The target was a 133-residue segment of a eukaryotic enolase, a glycolytic enzyme. The site was a largely helical surface where nonpolar side chains lay among charged and polar ones, bordered by lysine-bearing loops. The binder was a 120-residue nanobody. All structures and outcomes described here were computed, with each effect assessed at the predicted interface, and none was measured.

Target sequence: MTIQKVHAREIVDSRGNPTVEVEITTDKGMFRSAVPSGASTGAHEACELRDDDKSRYCGKGCLQAVKNVNTIIAPGLIGKDELKQAELDKMMCDLDGTKNKSKLGANAILGCSMAISKAAAARRGIPLYKYIA

Starting nanobody: QVQLQESGGGLVQAGGSLRLSCAASGSISNIIRMDWDRQAPGKQRELVATIFIEDLIFYADSVKGRFTISRDNAKNTVYLQMNSLKPEDTAVYYCNARALTVSGKVKEYWGQGTQVTVSS

Modelled complex:
Amino acid sequence: MTIQKVHAREIVDSRGNPTVEVEITTDKGMFRSAVPSGASTGAHEACELRDDDKSRYCGKGCLQAVKNVNTIIAPGLIGKDELKQAELDKMMCDLDGTKNKSKLGANAILGCSMAISKAAAARRGIPLYKYIA
Amino acid sequence: QVQLQESGGGLVQAGGSLRLSCAASGSISNIIRMDWDRQAPGKQRELVATIFIEDLIFYADSVKGRFTISRDNAKNTVYLQMNSLKPEDTAVYYCNARALTVSGKVKEYWGQGTQVTVSS
């Protein structure tokens, strides 16, 4: 059984900040993850991709990261085994090619990675916290 | 086996222009990303420009505004238009491709390089 669909969208979190939500569809259902808003402030490990369009969300929009998921990352995930977490994470990082994920965006990659983990936990029939521990 | 072929290098006067081409073999399927790198004598190889399949593009700061990366999907070819060339642009220019394999891994391909020499 494999990933059937991957779709990302920009959503607004409970504090009014935009972020990436990734939705993955398998035969077990649809699994959504929104990227935690705190990930954008880490200066030394990962680079969240923000649009810098001052007309939208004071430049904090993330439509480019959403586009990167839908058009670049998603084709590499469709048809793949969601149980292969480490392989899929490596594929996404290798496509980006940077240590801080600055080309595709750490938010784009993390959103996909978390949604894959949820789908995999559902396939194995265990709570997410056991799957990712 | 060599599956990327660079062309268009040569000798040019400062201020001049060159266009590099990189033709990818039809045997390379599912190319997601192509780069131009360069290596000057005594220097480490550096990334010059990147283009992804959806035309997400990046440039090194040293070439922004002077170089333009583009592609022709029908010919499976990537170009680097180099304008306002300077002597410090003298290097061997390499094409790189990153493709997704059937097993879901990223495979990296390199060309043999083409020499660009910019004289004063």

Residues were numbered sequentially along each chain, without an antibody numbering scheme. Each design was compared with the baseline, meaning the best design up to that point.

## Design 1: K105R

Binder K105, in CDR3, had no steady contact with the target. Changing it to arginine was predicted to be harmful, and the starting nanobody remained the baseline. The variant could not be placed reliably on the target, and the contacts offered no explanation.

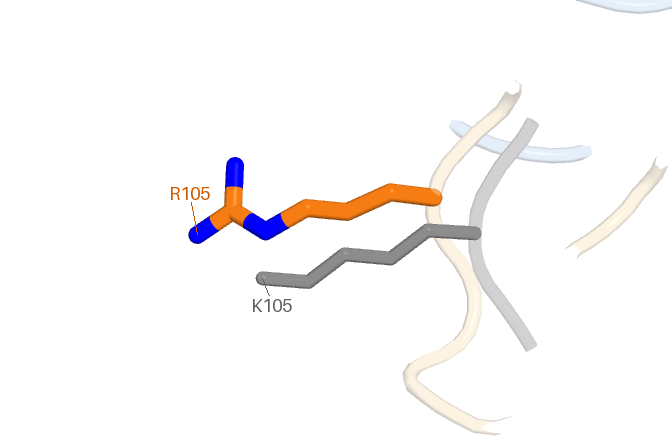
K105R is shown on the earlier design's pose, with the old side chain gray and the new one orange; target residues, blue in these close-ups, are too distant to appear. Dashes in these pictures mark polar contacts in a single prediction; the text follows the consensus of the predictions, so the two can differ.

## Design 2: I53S

In CDR2, binder I53 only grazed target T71 and I72. With serine here, predicted binding was much stronger, and I53S entered the baseline. S53 made no lasting contact itself, but binder F52 gained packing against target L95 and binder D55 formed a salt bridge with target K67, while binder E54 lost contact with T71. Removing a bulky, little-used side chain may have let the loop settle more favorably.

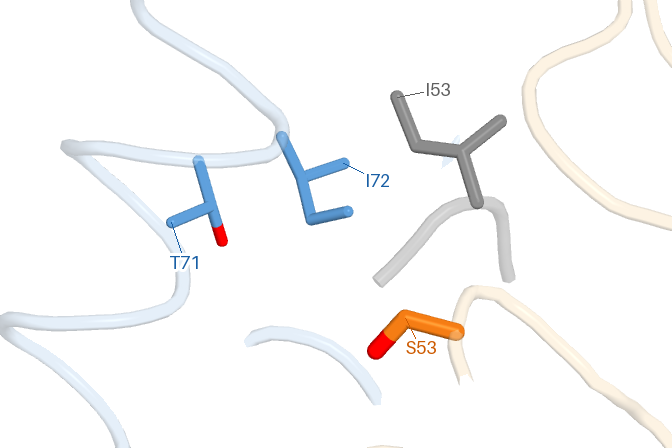
I53S is shown with target T71 and I72.

## Design 3: R33K

Binder R33, in CDR1, hydrogen-bonded to the backbone of target L95 and D96 and lay against target K103, despite their shared positive charge. Lysine was predicted to destabilize the complex severely and was not kept. No reliable binding pose emerged. Charge alone was apparently insufficient, since lysine lacks the reach and multiple hydrogen-bond donors of arginine's guanidinium group.

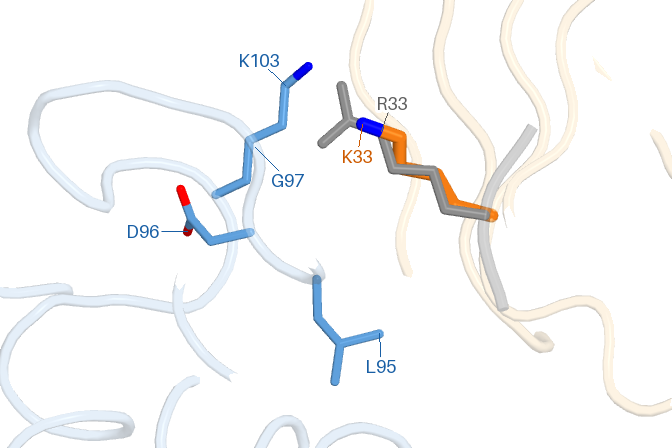
R33K is shown with target L95, D96, G97 and K103.

## Design 4: D55A

Binder D55, in CDR2, rested against target K67 and formed a salt bridge with it. Alanine reduced predicted binding, so aspartate stayed. A55 made only marginal contact with K67, suggesting that the charge pair was useful in this baseline.

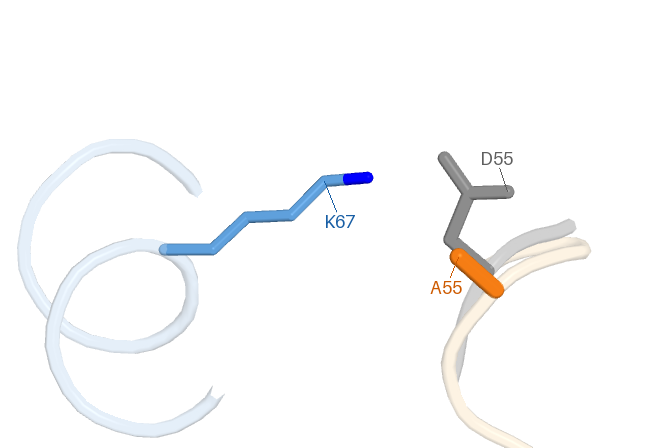
D55A is shown with target K67.

## Design 5: E54N

Binder E54, also in CDR2, had no consistent target contact in the baseline. Asparagine was predicted to be very helpful, and the baseline became I53S+E54N. N54 hydrogen-bonded to target N68 and T71 and packed against I72, while binder L56 gained packing against target Q64. The shorter, neutral amide, able both to donate and to accept hydrogen bonds, probably suited this polar helix face. The gain came despite the loss of the D55–K67 salt bridge and the F52–L95 contact.

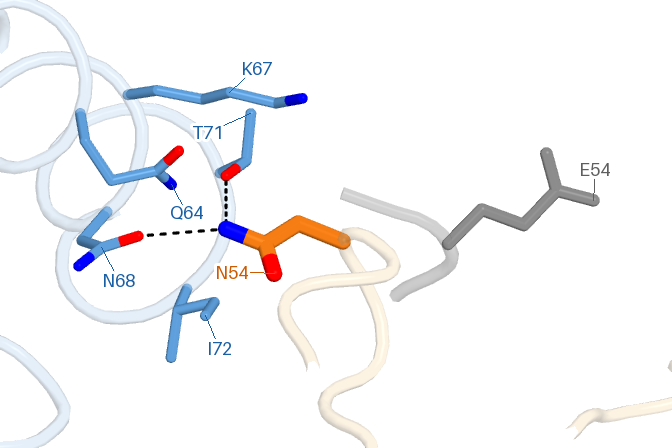
E54N is shown with target Q64, K67, N68, T71 and I72, with the old binder laid onto the new pose.

## Design 6: V102S

Binder V102, in CDR3, lightly brushed target K80. Serine left predicted binding essentially unchanged and was not carried forward. S102 touched K80 just as lightly, so this position seemed too peripheral for the change in polarity to matter.

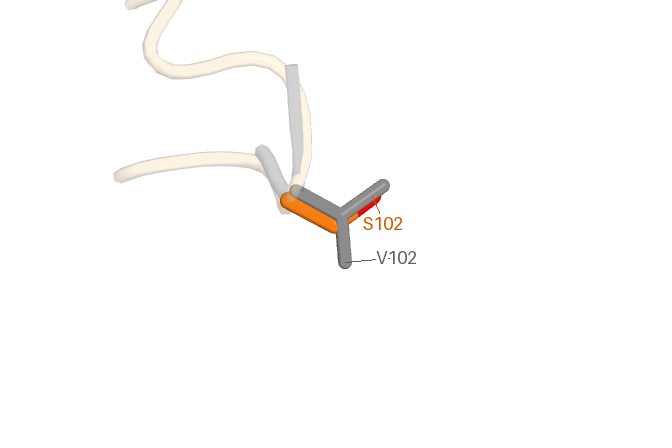
V102S is shown with no target residue near enough to be drawn.

## Design 7: L56T

Binder L56, in CDR2, packed against target Q64. Predicted binding was much weaker with threonine, and the baseline stood. T56 hydrogen-bonded to Q64, binder N54 gained contact with target K67, and binder R33 no longer lay near the charge of target K103. The new hydrogen bond apparently could not replace leucine's nonpolar packing.

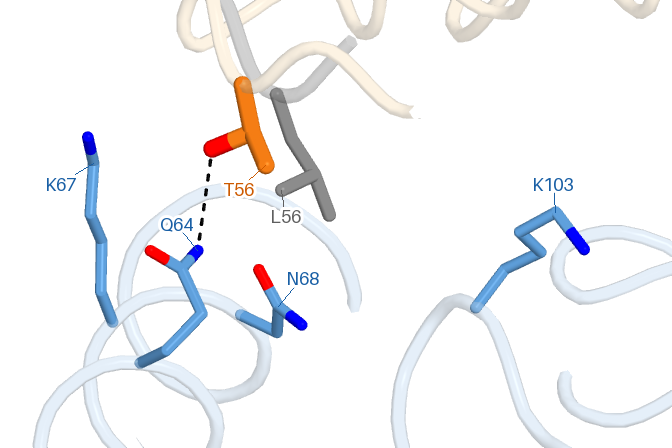
L56T is shown with target Q64, K67, N68 and K103.

## Design 8: F58L

Binder F58, in CDR2, lay against target K103. Leucine was predicted to be very harmful, so phenylalanine was retained. The variant's placement on the target was uncertain. A flat aromatic ring can cover a lysine's hydrocarbon stem and interact with its charge, which leucine probably could not match.

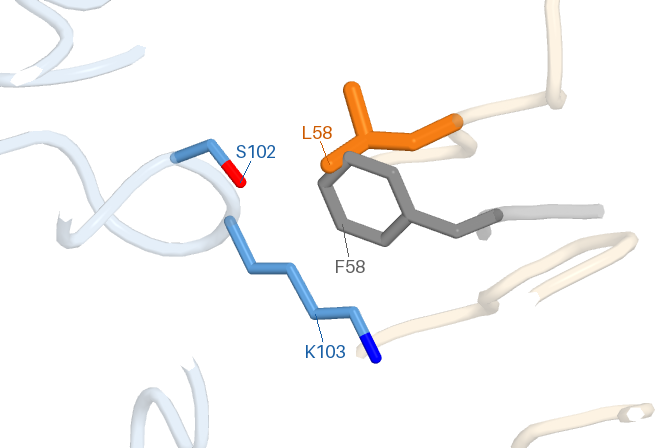
F58L is shown with target S102 and K103.

## Design 9: F52W

From CDR2, binder F52 packed against target I72, K103 and L104. Tryptophan sharply reduced predicted binding and was set aside. W52 still touched I72 and L104 but lost K103, whose charge also no longer lay close to binder R33. The larger ring may have fitted poorly between the helix and the K103 loop.

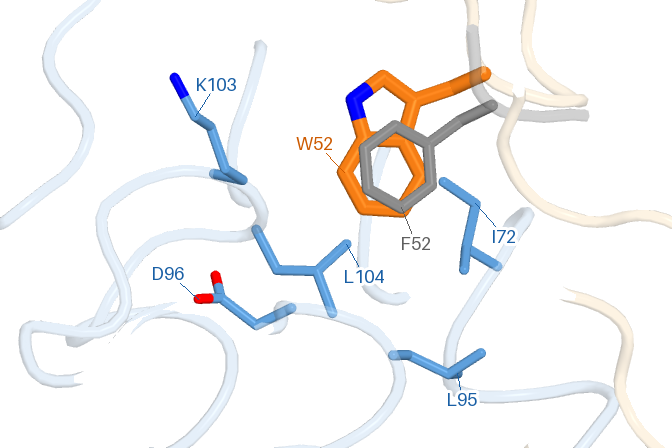
F52W is shown with target I72, L95, D96, K103 and L104.

## Design 10: R33G

This mutation removed the side chain of binder R33, which bonded to the backbone of target L95 and D96 and lay against K103. The complex was predicted to be strongly destabilized, and R33 stayed. As with lysine, no dependable pose was found. Arginine's hydrogen bonds and packing probably outweighed any repulsion from K103.

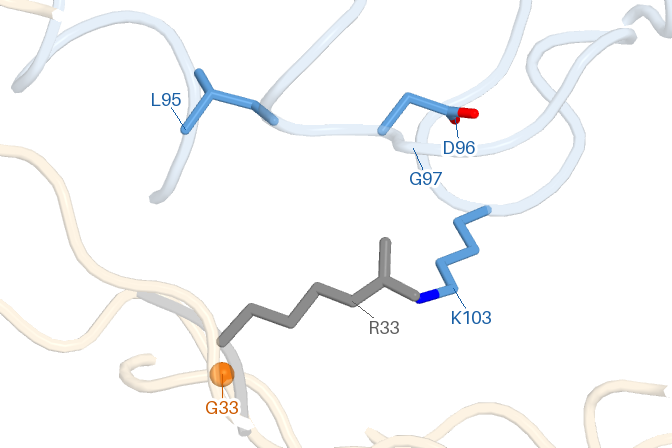
R33G is shown with target L95, D96, G97 and K103.

## Design 11: L56E

Glutamate replaced binder L56, the residue resting on target Q64. Predicted binding was far weaker, leaving the baseline as it was. The binding mode became uncertain. As with threonine, lost nonpolar packing was a plausible cause, perhaps compounded by the cost of partly burying a charge.

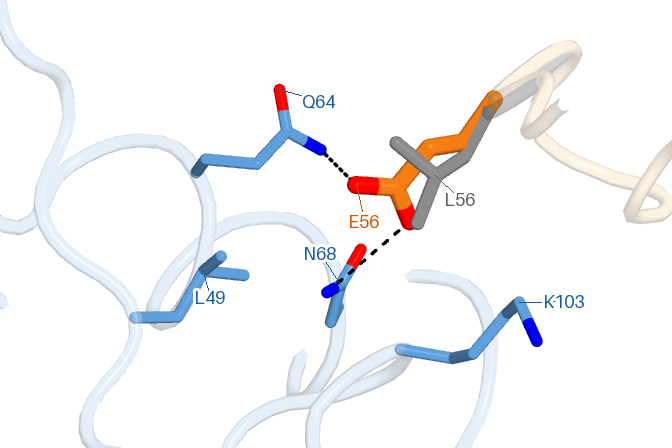
L56E is shown with target L49, Q64, N68 and K103.

## Design 12: F52L

Leucine took the place of binder F52, which contacted target I72, K103 and L104. The mutation was predicted to be highly harmful and was not adopted. L52 reached only I72. Binder R33 lost its hydrogen bond to L95 and its proximity to the K103 charge, and binder V106 lost target M91, although binder N54 gained packing and a backbone hydrogen bond with target K67. Together with F52W, this suggested a space closely matched to phenylalanine.

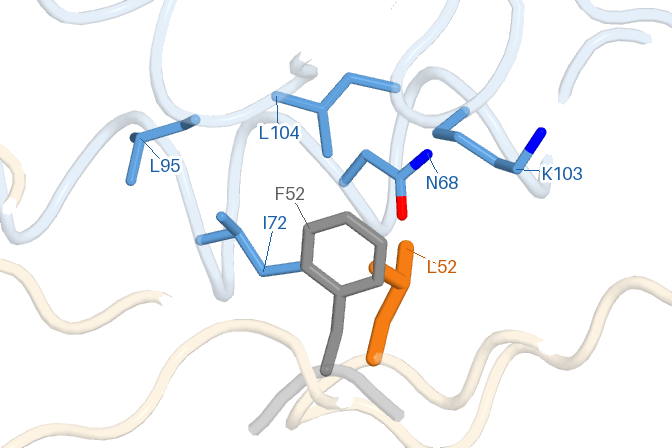
F52L is shown with target N68, I72, L95, K103 and L104.

## Design 13: T50I

Binder T50, in CDR2, sat against target K103. Isoleucine weakened predicted binding, so threonine remained. I50 still packed on K103, but binder R33 was no longer close to that lysine's charge. The extra bulk may have disturbed the arrangement around K103, though the contacts did not settle the cause.

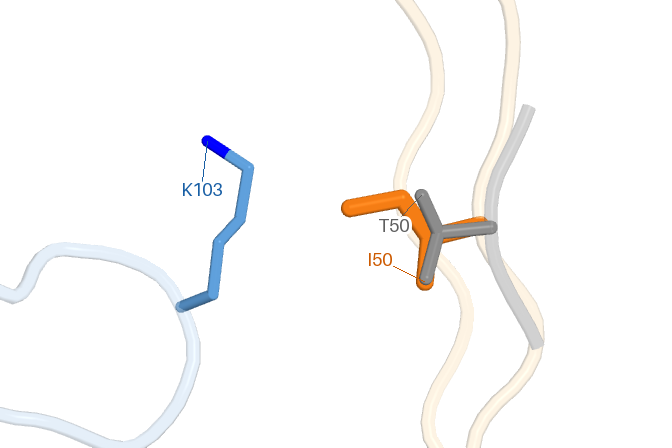
T50I is shown with target K103.

## Design 14: G104P

Binder G104, in CDR3, made only glancing contact with target K80 and M91. Proline improved predicted binding and joined the baseline. P104 packed against target E87 and L88. Binder I32 gained contact with target I72, binder T101 formed a backbone hydrogen bond with K80, and binder L100 gained target P75 while losing M91. Proline probably added nonpolar surface and held the loop in a favorable shape.

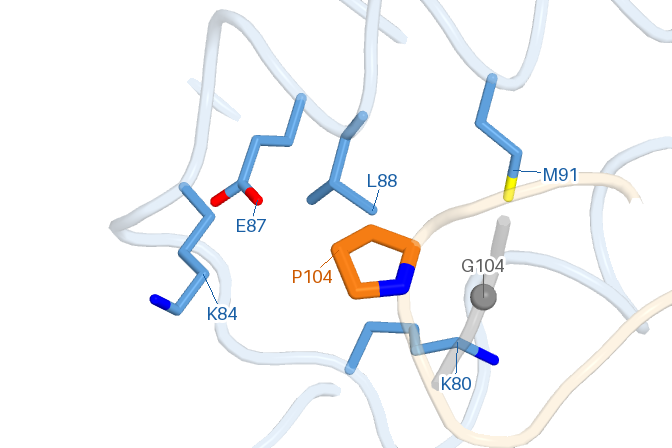
G104P is shown with target K80, K84, E87, L88 and M91.

## Design 15: L56Y

Tyrosine was introduced in place of binder L56, which still packed against target Q64. Predicted binding was greatly reduced, and leucine was kept. Y56 touched Q64 and also reached target L49, so a lack of contact did not explain the result. With the threonine and glutamate variants, it suggested that leucine's size, shape and nonpolar character all mattered.

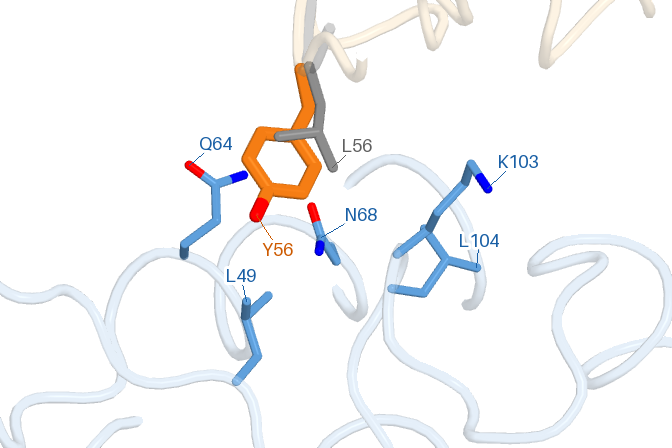
L56Y is shown with target L49, Q64, N68, K103 and L104.

## Final design and interface preferences

The best design was I53S+E54N+G104P. Its interface was modelled with confidence, and its predicted binding was much stronger than that of the starting nanobody.

Final nanobody: QVQLQESGGGLVQAGGSLRLSCAASGSISNIIRMDWDRQAPGKQRELVATIFSNDLIFYADSVKGRFTISRDNAKNTVYLQMNSLKPEDTAVYYCNARALTVSPKVKEYWGQGTQVTVSS

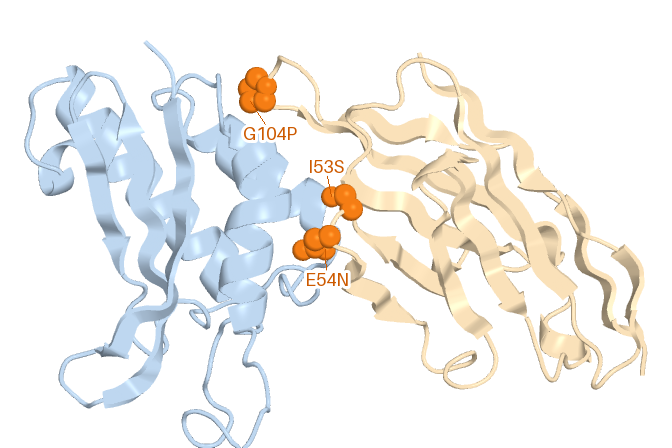
The final complex is shown with the target pale blue, the binder pale orange and the side chains that differ from the start as orange spheres.

The predictions favored a close fit around target K103, with phenylalanine at binder positions 52 and 58 and the small threonine at 50. They favored arginine at 33, bonding to the backbone of target L95 and D96. Along the helix from target Q64 to I72, they preferred leucine at binder position 56, a neutral amide at 54 and the small, polar serine at 53. Aspartate was preferred to alanine at 55, although this was tested only while its salt bridge was present.

In CDR3, the predictions favored proline at 104, against target E87 and L88, and tolerated serine at 102. Binder R98, L100 and V106, along with I32 in CDR1, also contacted the target but were never varied.

The changes to avoid, according to the predictions, were replacing R33, resizing F52, removing the ring at 58, enlarging T50, placing a polar, charged or aromatic residue at 56, and substituting arginine for K105.